# Redesigning a minibinder for Cas2, one substitution at a time

The target was the CRISPR-associated endoribonuclease Cas2 from Campylobacter.

Target sequence: MRYLICYDIENSKNRTKLFERLKDFGLLAVQKSVFYGELSRADKLAIKELLSKYCAKSDKAIIASVNLDFNDTLGYTKECFESKIYEII

Starting binder sequence: MSEEELLEEVLRLARRIARREVRRVKRRLGERARDYEFTARLRINPATGEIIFSAYAIRGDGEVERYLRISARDMREAIRELRRELRQ

Co-folded model of the target and the binder:
């Protein structure tokens, strides 16, 4: 299932750490604090834990299940949404 | 090597590293490793050619144990980096 993950984190160190961790899940950084991609149920739970870890009391985050149509985007190339993922284990 | 042959070699090396990392993490976690699912993935960005290999263990409640990440700009660099990793 495909998701958008959006966060608004004030602390720059925490924001950078979360960014790097989200890349490890095979997600694409489509905007500064917005990731997009396909996640398993387990990956979604893991990301929920990561958000809880790096978000302070005043920070905000959203995980949204989405049906993203490339034709409804502006300023993107088709390749932005065409990552290949190989499951090794 | 053709592009397909390069990809096959990258995947072969990634599998070897992933299996090695599973063994290493099981040794570190002991009996608690049963609570974790091991994941290893290779991602290729078609726009840049960037390759990211990641391997981590994940528990059913979402706790993550990250243990390896390797990135490369193309397949040949990925092969070199993965081979270097296997020597460690």
């Amino acid at each position: 299932m495909r998701y958008l993950i959006c966060y608004d984190i004030e602390n720059s160190k925490n924001r950078t750490k979360l960014f790097e961790r989200l890349k490890d899940f095979g997600l694409l950084a489509v905007q500064k604090s917005v990731f997009y991609g396909e996640l398993s149920r387990a990956d979604k739970l893991a990301i929920k834990e990561l958000l809880s870890k790096y978000c302070a009391k005043s920070d905000k985050a959203i995980i949204a299940s989405v049906n993203l149509d490339f034709n409804d985007t502006l300023g993107y190339t088709k390749e932005c949404f065409e990552s290949k993922i190989y499951e090794i284990i | 090597m053709s592009e397909e042959e390069l990809l096959e070699e990258v995947l072969r090396l990634a599998r070897r590293i992933a299996r090695r990392e599973v063994r290493r993490v099981k040794r570190r976690l002991g009996e608690r490793a049963r609570d974790y699912e091991f994941t290893a993935r290779l991602r290729i960005n078609p726009a840049t050619g960037e390759i990211i290999f990641s391997a981590y263990a994940i528990r059913g409640d979402g706790e993550v144990e990250r243990y390896l990440r390797i990135s490369a700009r193309d397949m040949r660099e990925a092969i070199r980096e993965l081979r270097r990793e296997l020597r460690q």

Nothing here was tested at the bench: every structure and every change in binding is a model's prediction.

## Round 1: I to F at position 58

Binder I58, on the second strand, rested against A42 and A46 in a target helix. Replacing it with phenylalanine left predicted binding about the same, so the starting design remained the parent sequence. The ring met the same alanines, apparently gaining nothing from its extra bulk.

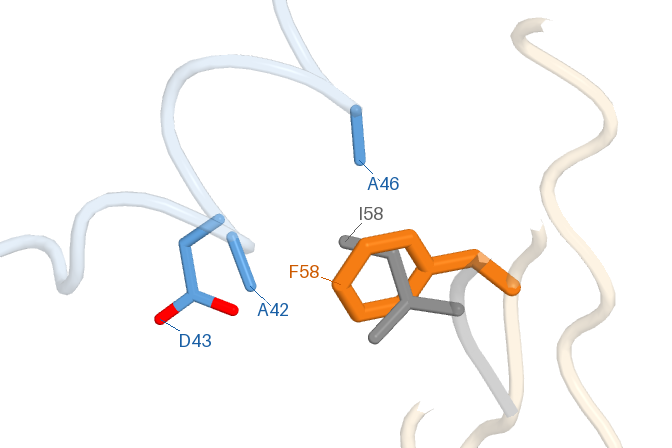
I to F at position 58, with the old side chain in gray, the new one in orange, and target A42, D43 and A46 in blue. The close-ups each come from a single predicted structure, whose polar contacts are dashed; some don't hold up in repeat predictions, and the text doesn't count them.

## Round 2: R to N at position 69

On the binder's third strand, R69 formed a salt bridge with target D24 but also lay near the positive charge of target K23. Asparagine scored level with the parent sequence and was not kept. It still touched D24, and losing the attraction may have been offset by losing the repulsion.

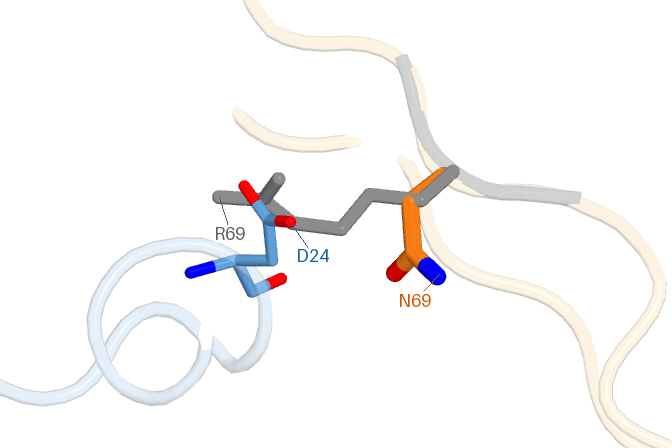
R to N at position 69 beside target D24, with the old binder overlaid on the new pose.

## Round 3: V to S at position 64

Binder V64, also on the third strand, only grazed target R21. Serine was predicted to bind better, and this variant became the parent sequence. S64 made a hydrogen bond to R21, which suggests that a small polar group suited the arginine better than valine's hydrocarbon did.

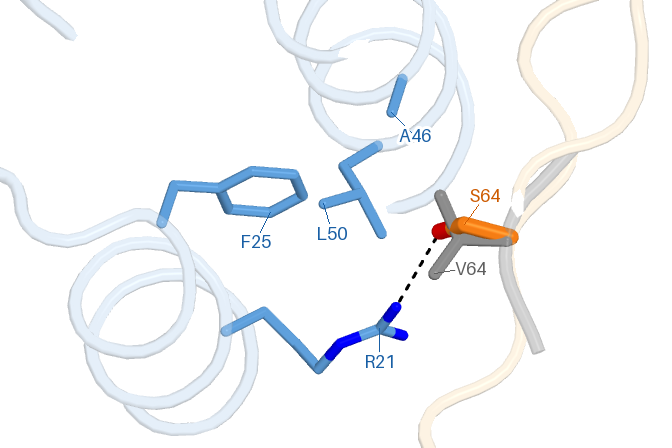
V to S at position 64, with target R21, F25, A46 and L50.

## Round 4: V to I at position 10

V10 sat in the binder's first helix, without lasting contact with the target. Predicted binding was essentially unchanged with isoleucine, and valine stayed. The longer side chain did not engage the target either, which probably explains the indifference.

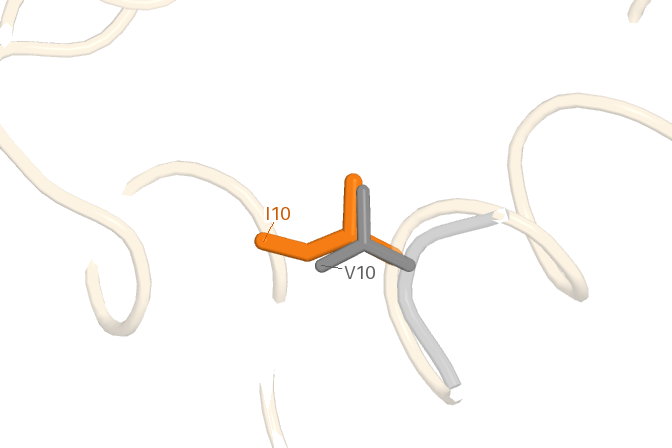
V to I at position 10, with no target residue near enough to show.

## Round 5: R to E at position 69

In the current parent sequence, binder R69 formed salt bridges with target E20 and D24, still near target K23. Glutamate was computed to be unfavorable and was dropped. It held no stable target contact, and binder S54 lost touch with D24. Since neutral asparagine had been tolerated earlier, the likely problem was a negative charge facing an acidic patch.

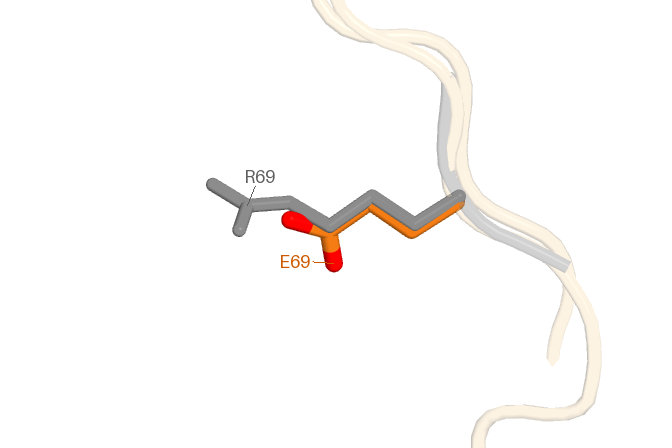
R to E at position 69, with the old binder overlaid on the new pose and no target residue in range.

## Round 6: L to K at position 7

Binder L7, in the first helix, leaned on target Y86. Lysine made no clear difference to predicted binding and was not adopted. It only brushed the tyrosine, hinting that snug hydrophobic contact from this position mattered little.

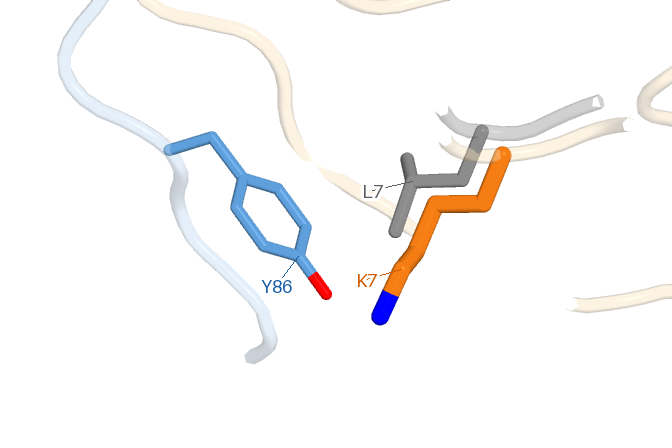
L to K at position 7 beside target Y86.

## Round 7: G to K at position 62

G62, on the binder's third strand, lay just within reach of target L45, A46 and E49. The lysine variant scored below the parent sequence and was discarded. It kept only a faint contact with E49 and formed no salt bridge. There may have been too little room for a side chain beside this target helix.

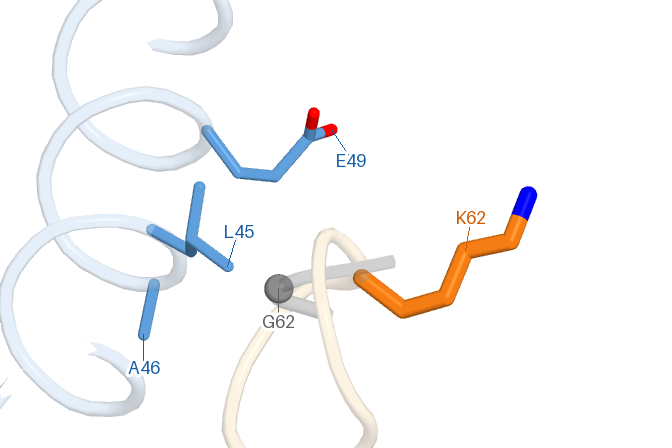
G to K at position 62, with target L45, A46 and E49.

## Round 8: L to E at position 7

This substitution put an acid in place of binder L7, the leucine against target Y86. The computed effect was neutral, so leucine remained. E7 kept the Y86 contact, hydrogen-bonded to it and formed a salt bridge with target K84, while binder A14 lost contact with target I88. Polar bonds at a surface compete with water, which may be why these brought no net gain.

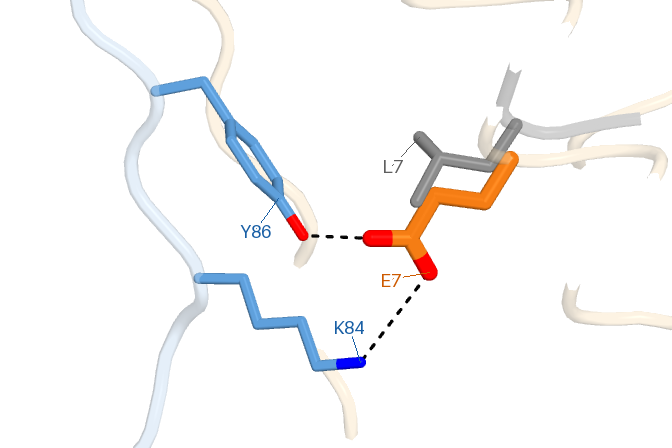
L to E at position 7, with target K84 and Y86.

## Round 9: F to Y at position 38

Binder F38, on the first strand, made glancing contact with target I89. Tyrosine scored about the same and was not carried forward. Its contact was equally marginal, and the added hydroxyl found no partner on the target.

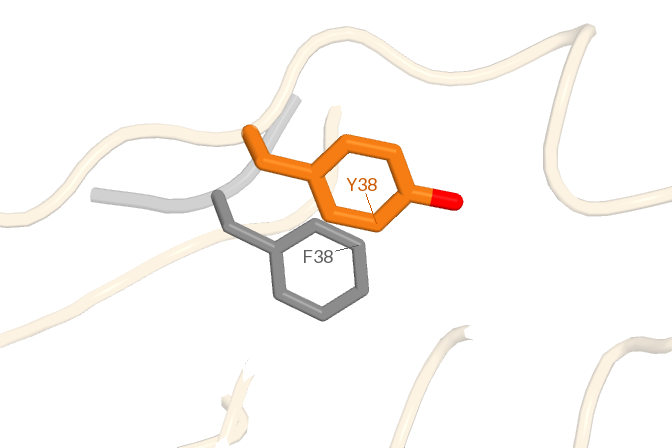
F to Y at position 38, with no target residue close enough to draw.

## Round 10: G to Y at position 62

An aromatic ring replaced binder G62, next to target L45, A46 and E49. Predicted binding was reduced, and glycine stayed. Like lysine, tyrosine only skimmed E49, and binder L42 also lost its contact with target I88. Similar results from such different side chains pointed to size or backbone shape more than charge.

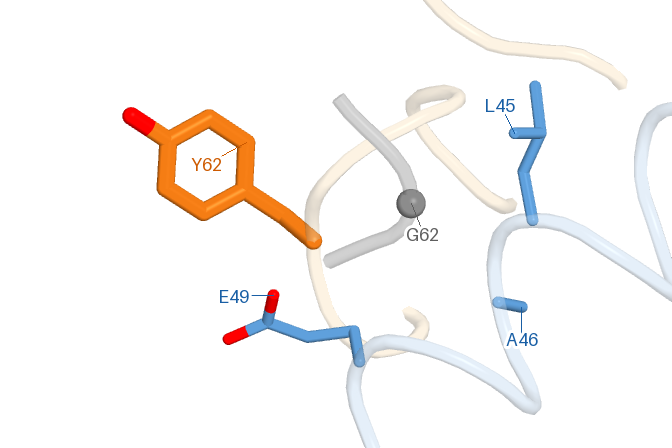
G to Y at position 62, with target L45, A46 and E49.

## Round 11: I to D at position 44

Binder I44, on the first strand, paired its backbone with that of target K84 and laid its side chain against target Y86. Aspartate was expected neither to help nor to hurt, and was not kept. The Y86 contact disappeared but the backbone hydrogen bond survived, suggesting that strand pairing was this position's main contribution.

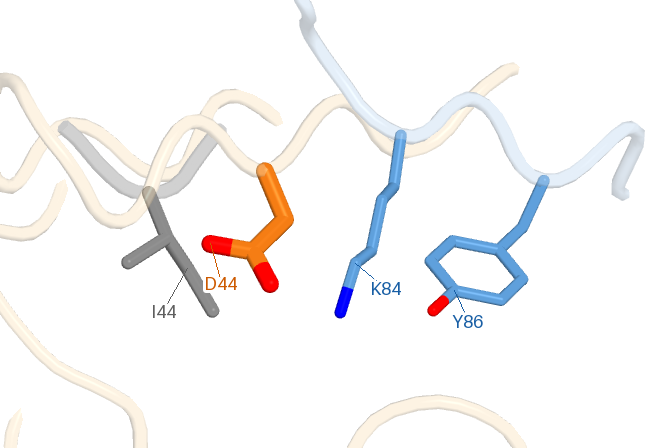
I to D at position 44, with target K84 and Y86.

## Round 12: I to F at position 58

Phenylalanine again replaced binder I58 against target A42 and A46, now in a parent sequence carrying S64. This time it was predicted to bind worse and was rejected. The ring kept A42 but lost A46, while binder L42 and S54 parted from target I88 and D24, respectively. Whether the larger ring fits may depend on its surroundings, although the contacts do not show how S64 would matter.

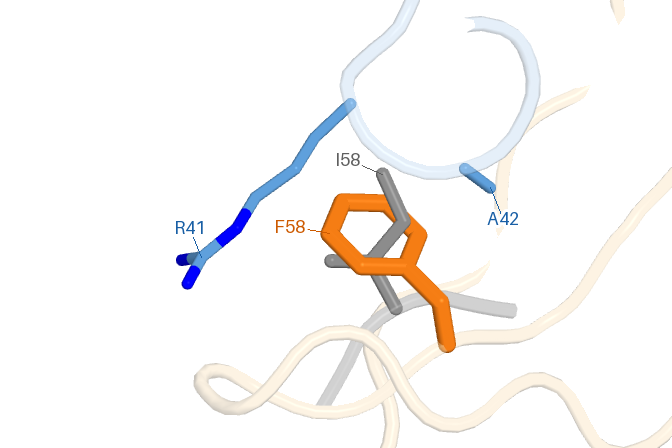
I to F at position 58 near target R41 and A42, with the old binder overlaid on the new pose.

## Round 13: G to V at position 62

Binder G62, at the edge of target L45, A46 and E49, was changed to valine. The substitution was expected to hurt and was set aside. Valine retained only a light touch on E49, and binder R66 lost its salt bridge with target D24. Even a compact side chain seemed to disturb the fit, perhaps because glycine allows a closer approach or a backbone bend that other residues resist.

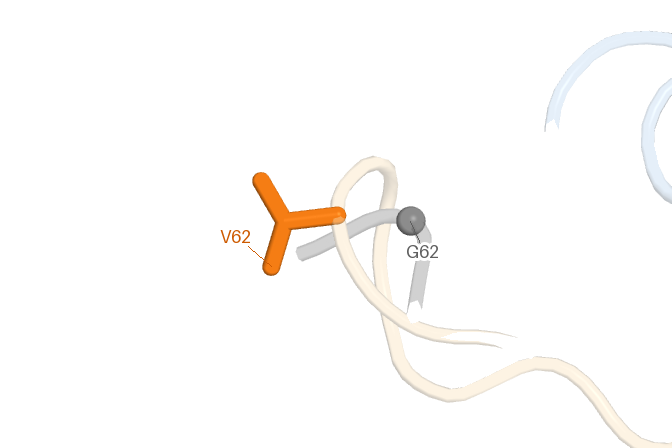
G to V at position 62, with the old binder overlaid on the new pose and no target residue near enough to show.

## Round 14: N to Q at position 45

N45, at the end of the binder's first strand, had no consistent partner on the target. Glutamine improved predicted binding and joined S64 in the parent sequence. Q45 reached target L28, as did binder R43, and binder A47 met target E79. The extra methylene probably gave the same amide chemistry enough length to join the interface.

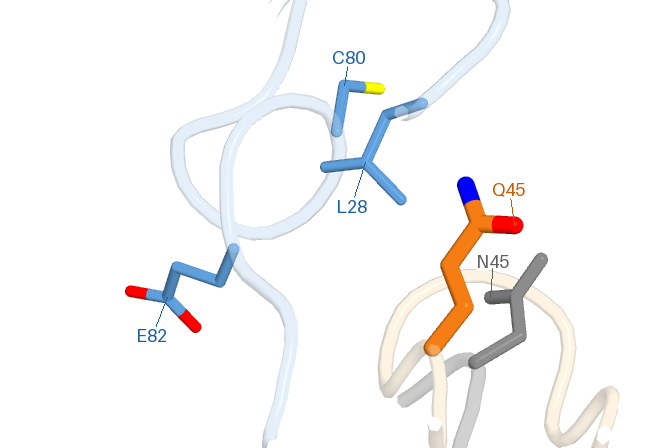
N to Q at position 45, with target L28, C80 and E82.

## Round 15: R to K at position 43

Binder R43, on the first strand, lay against target G26, L28 and S83 and hydrogen-bonded to the backbone of target L27. Lysine scored below the parent sequence and was not retained. It preserved all of those interactions and added one with target I85, so the contacts do not explain the decline.

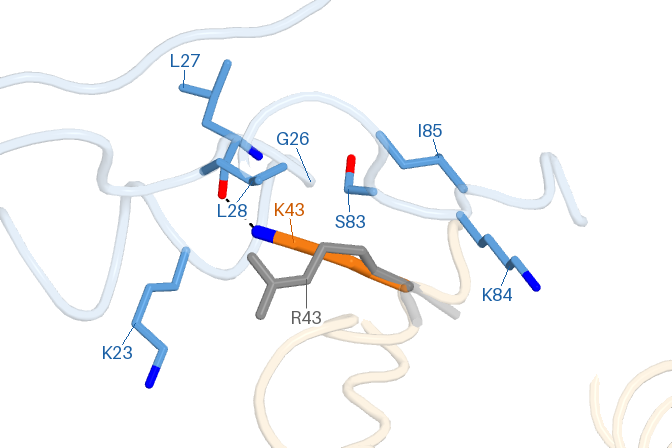
R to K at position 43, with target K23, G26, L27, L28, S83, K84 and I85.

## Round 16: L to M at position 11

From the binder's first helix, L11 pressed against target Y86. With methionine, predicted binding held steady, and the parent sequence stood. M11 touched target I88 as well as Y86, and one hydrophobic side chain seemed to serve about as well as the other.

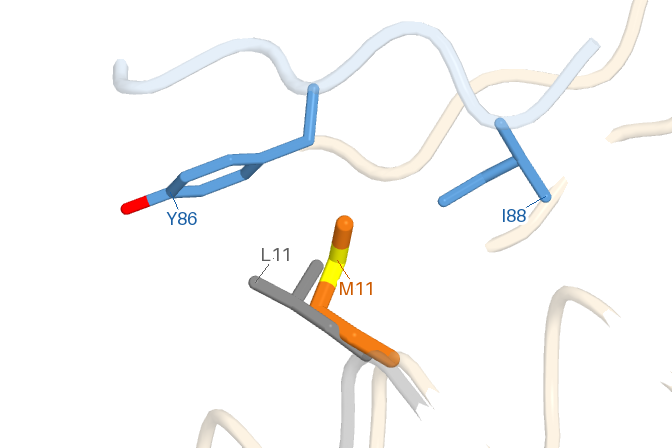
L to M at position 11, with target Y86 and I88.

## Round 17: L to D at position 11

The same binder leucine, next to target Y86, was then exchanged for aspartate. This was computed to be unfavorable, so leucine stayed. D11 lost Y86 and scarcely reached target I88, although binder R15 gained a hydrogen bond to the I88 backbone. A short, charged side chain was probably a poor cover for this hydrophobic surface.

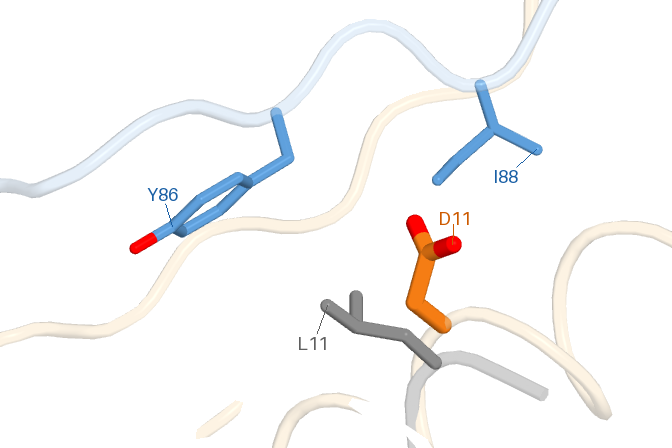
L to D at position 11, with target Y86 and I88.

## Round 18: E to S at position 50

Binder E50, on the second strand, formed a salt bridge with target K23. The serine variant was predicted to bind far worse and was discarded. S50 had no lasting target contact, binder R43 and Q45 both lost target L28, and binder L42 lost target I88. The salt bridge may have held the binder in a position on which those other contacts depended.

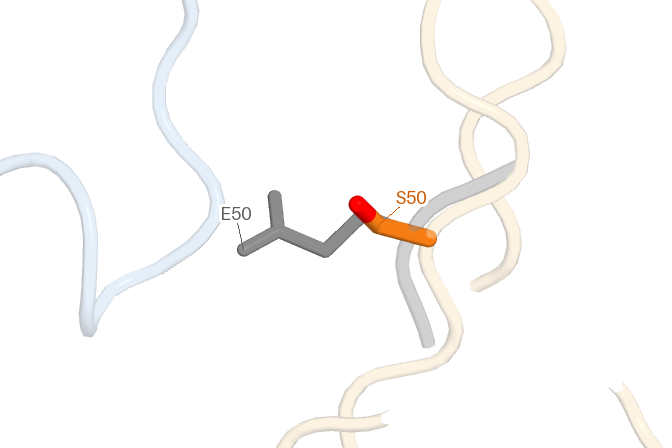
E to S at position 50, with the old binder overlaid on the new pose and no target residue in range.

## Round 19: R to N at position 43

Asparagine replaced binder R43, which had touched target G26, L28 and S83 and bonded to the target L27 backbone. The variant scored far above the parent sequence and took its place.

N43 hydrogen-bonded to the backbone of target K23 and nestled against target G26 and I85. Its neighbors changed partners too: binder Q45 traded target L28 for K23, binder I44 moved its side-chain contact from target Y86 to K84, and binder R41 gained contact with target F25. A short, neutral amide may fit near the positive K23 more easily than arginine or lysine, letting the strand settle differently.

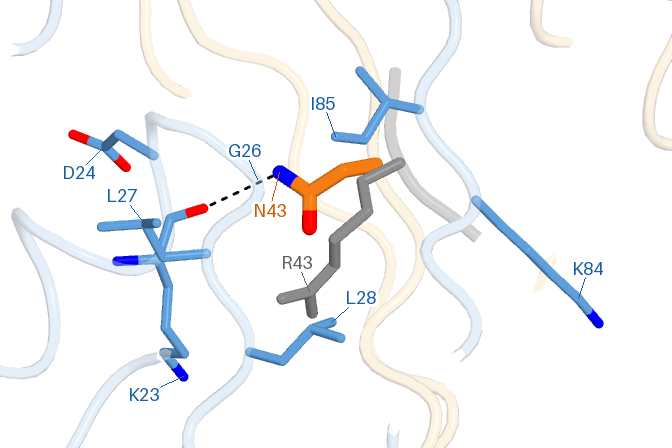
R to N at position 43, with target K23, D24, G26, L27, L28, K84 and I85.

## The final design

The best design carried V to S at position 64, N to Q at position 45 and R to N at position 43. It was predicted to bind far better than the start, and its interface was modelled with confidence.

Final binder sequence: MSEEELLEEVLRLARRIARREVRRVKRRLGERARDYEFTARLNIQPATGEIIFSAYAIRGDGESERYLRISARDMREAIRELRRELRQ

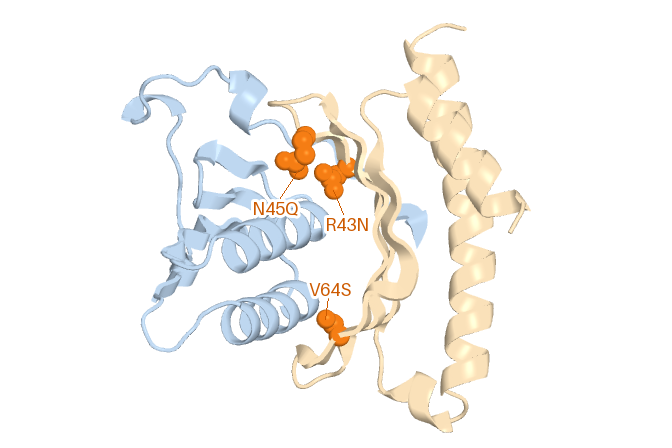
The final complex, with the target in pale blue, the binder in pale orange and the side chains that differ from the start as orange spheres.

## What this target wants from a binder

The predictions favor a binder that pairs with the target's C-terminal strand and covers its hydrophobic side chains. Binder A40, L42 and I44 made backbone hydrogen bonds along target K84 to I89, while the first helix covered target Y86, I88 and I89. In that helix, position 11 favored leucine or methionine over aspartate, whereas position 7 accepted either charge.

Around target E20, K23 and D24, the predictions favor complementary charges: glutamate at binder position 50 for K23, and arginines at 66 and 69 for the acids, although a neutral residue was tolerated at 69. The computed gains all came from uncharged polar side chains: a short amide at binder position 43, a longer one at 45 and serine at 64, even though the serine's hydrogen bond was not evident in the final model.

The changes to avoid, by these predictions, are removing the acid at binder position 50, introducing one at 11 or 69, placing a long positive side chain at 43 and replacing the glycine at 62. An aromatic ring at position 58 was neutral at best.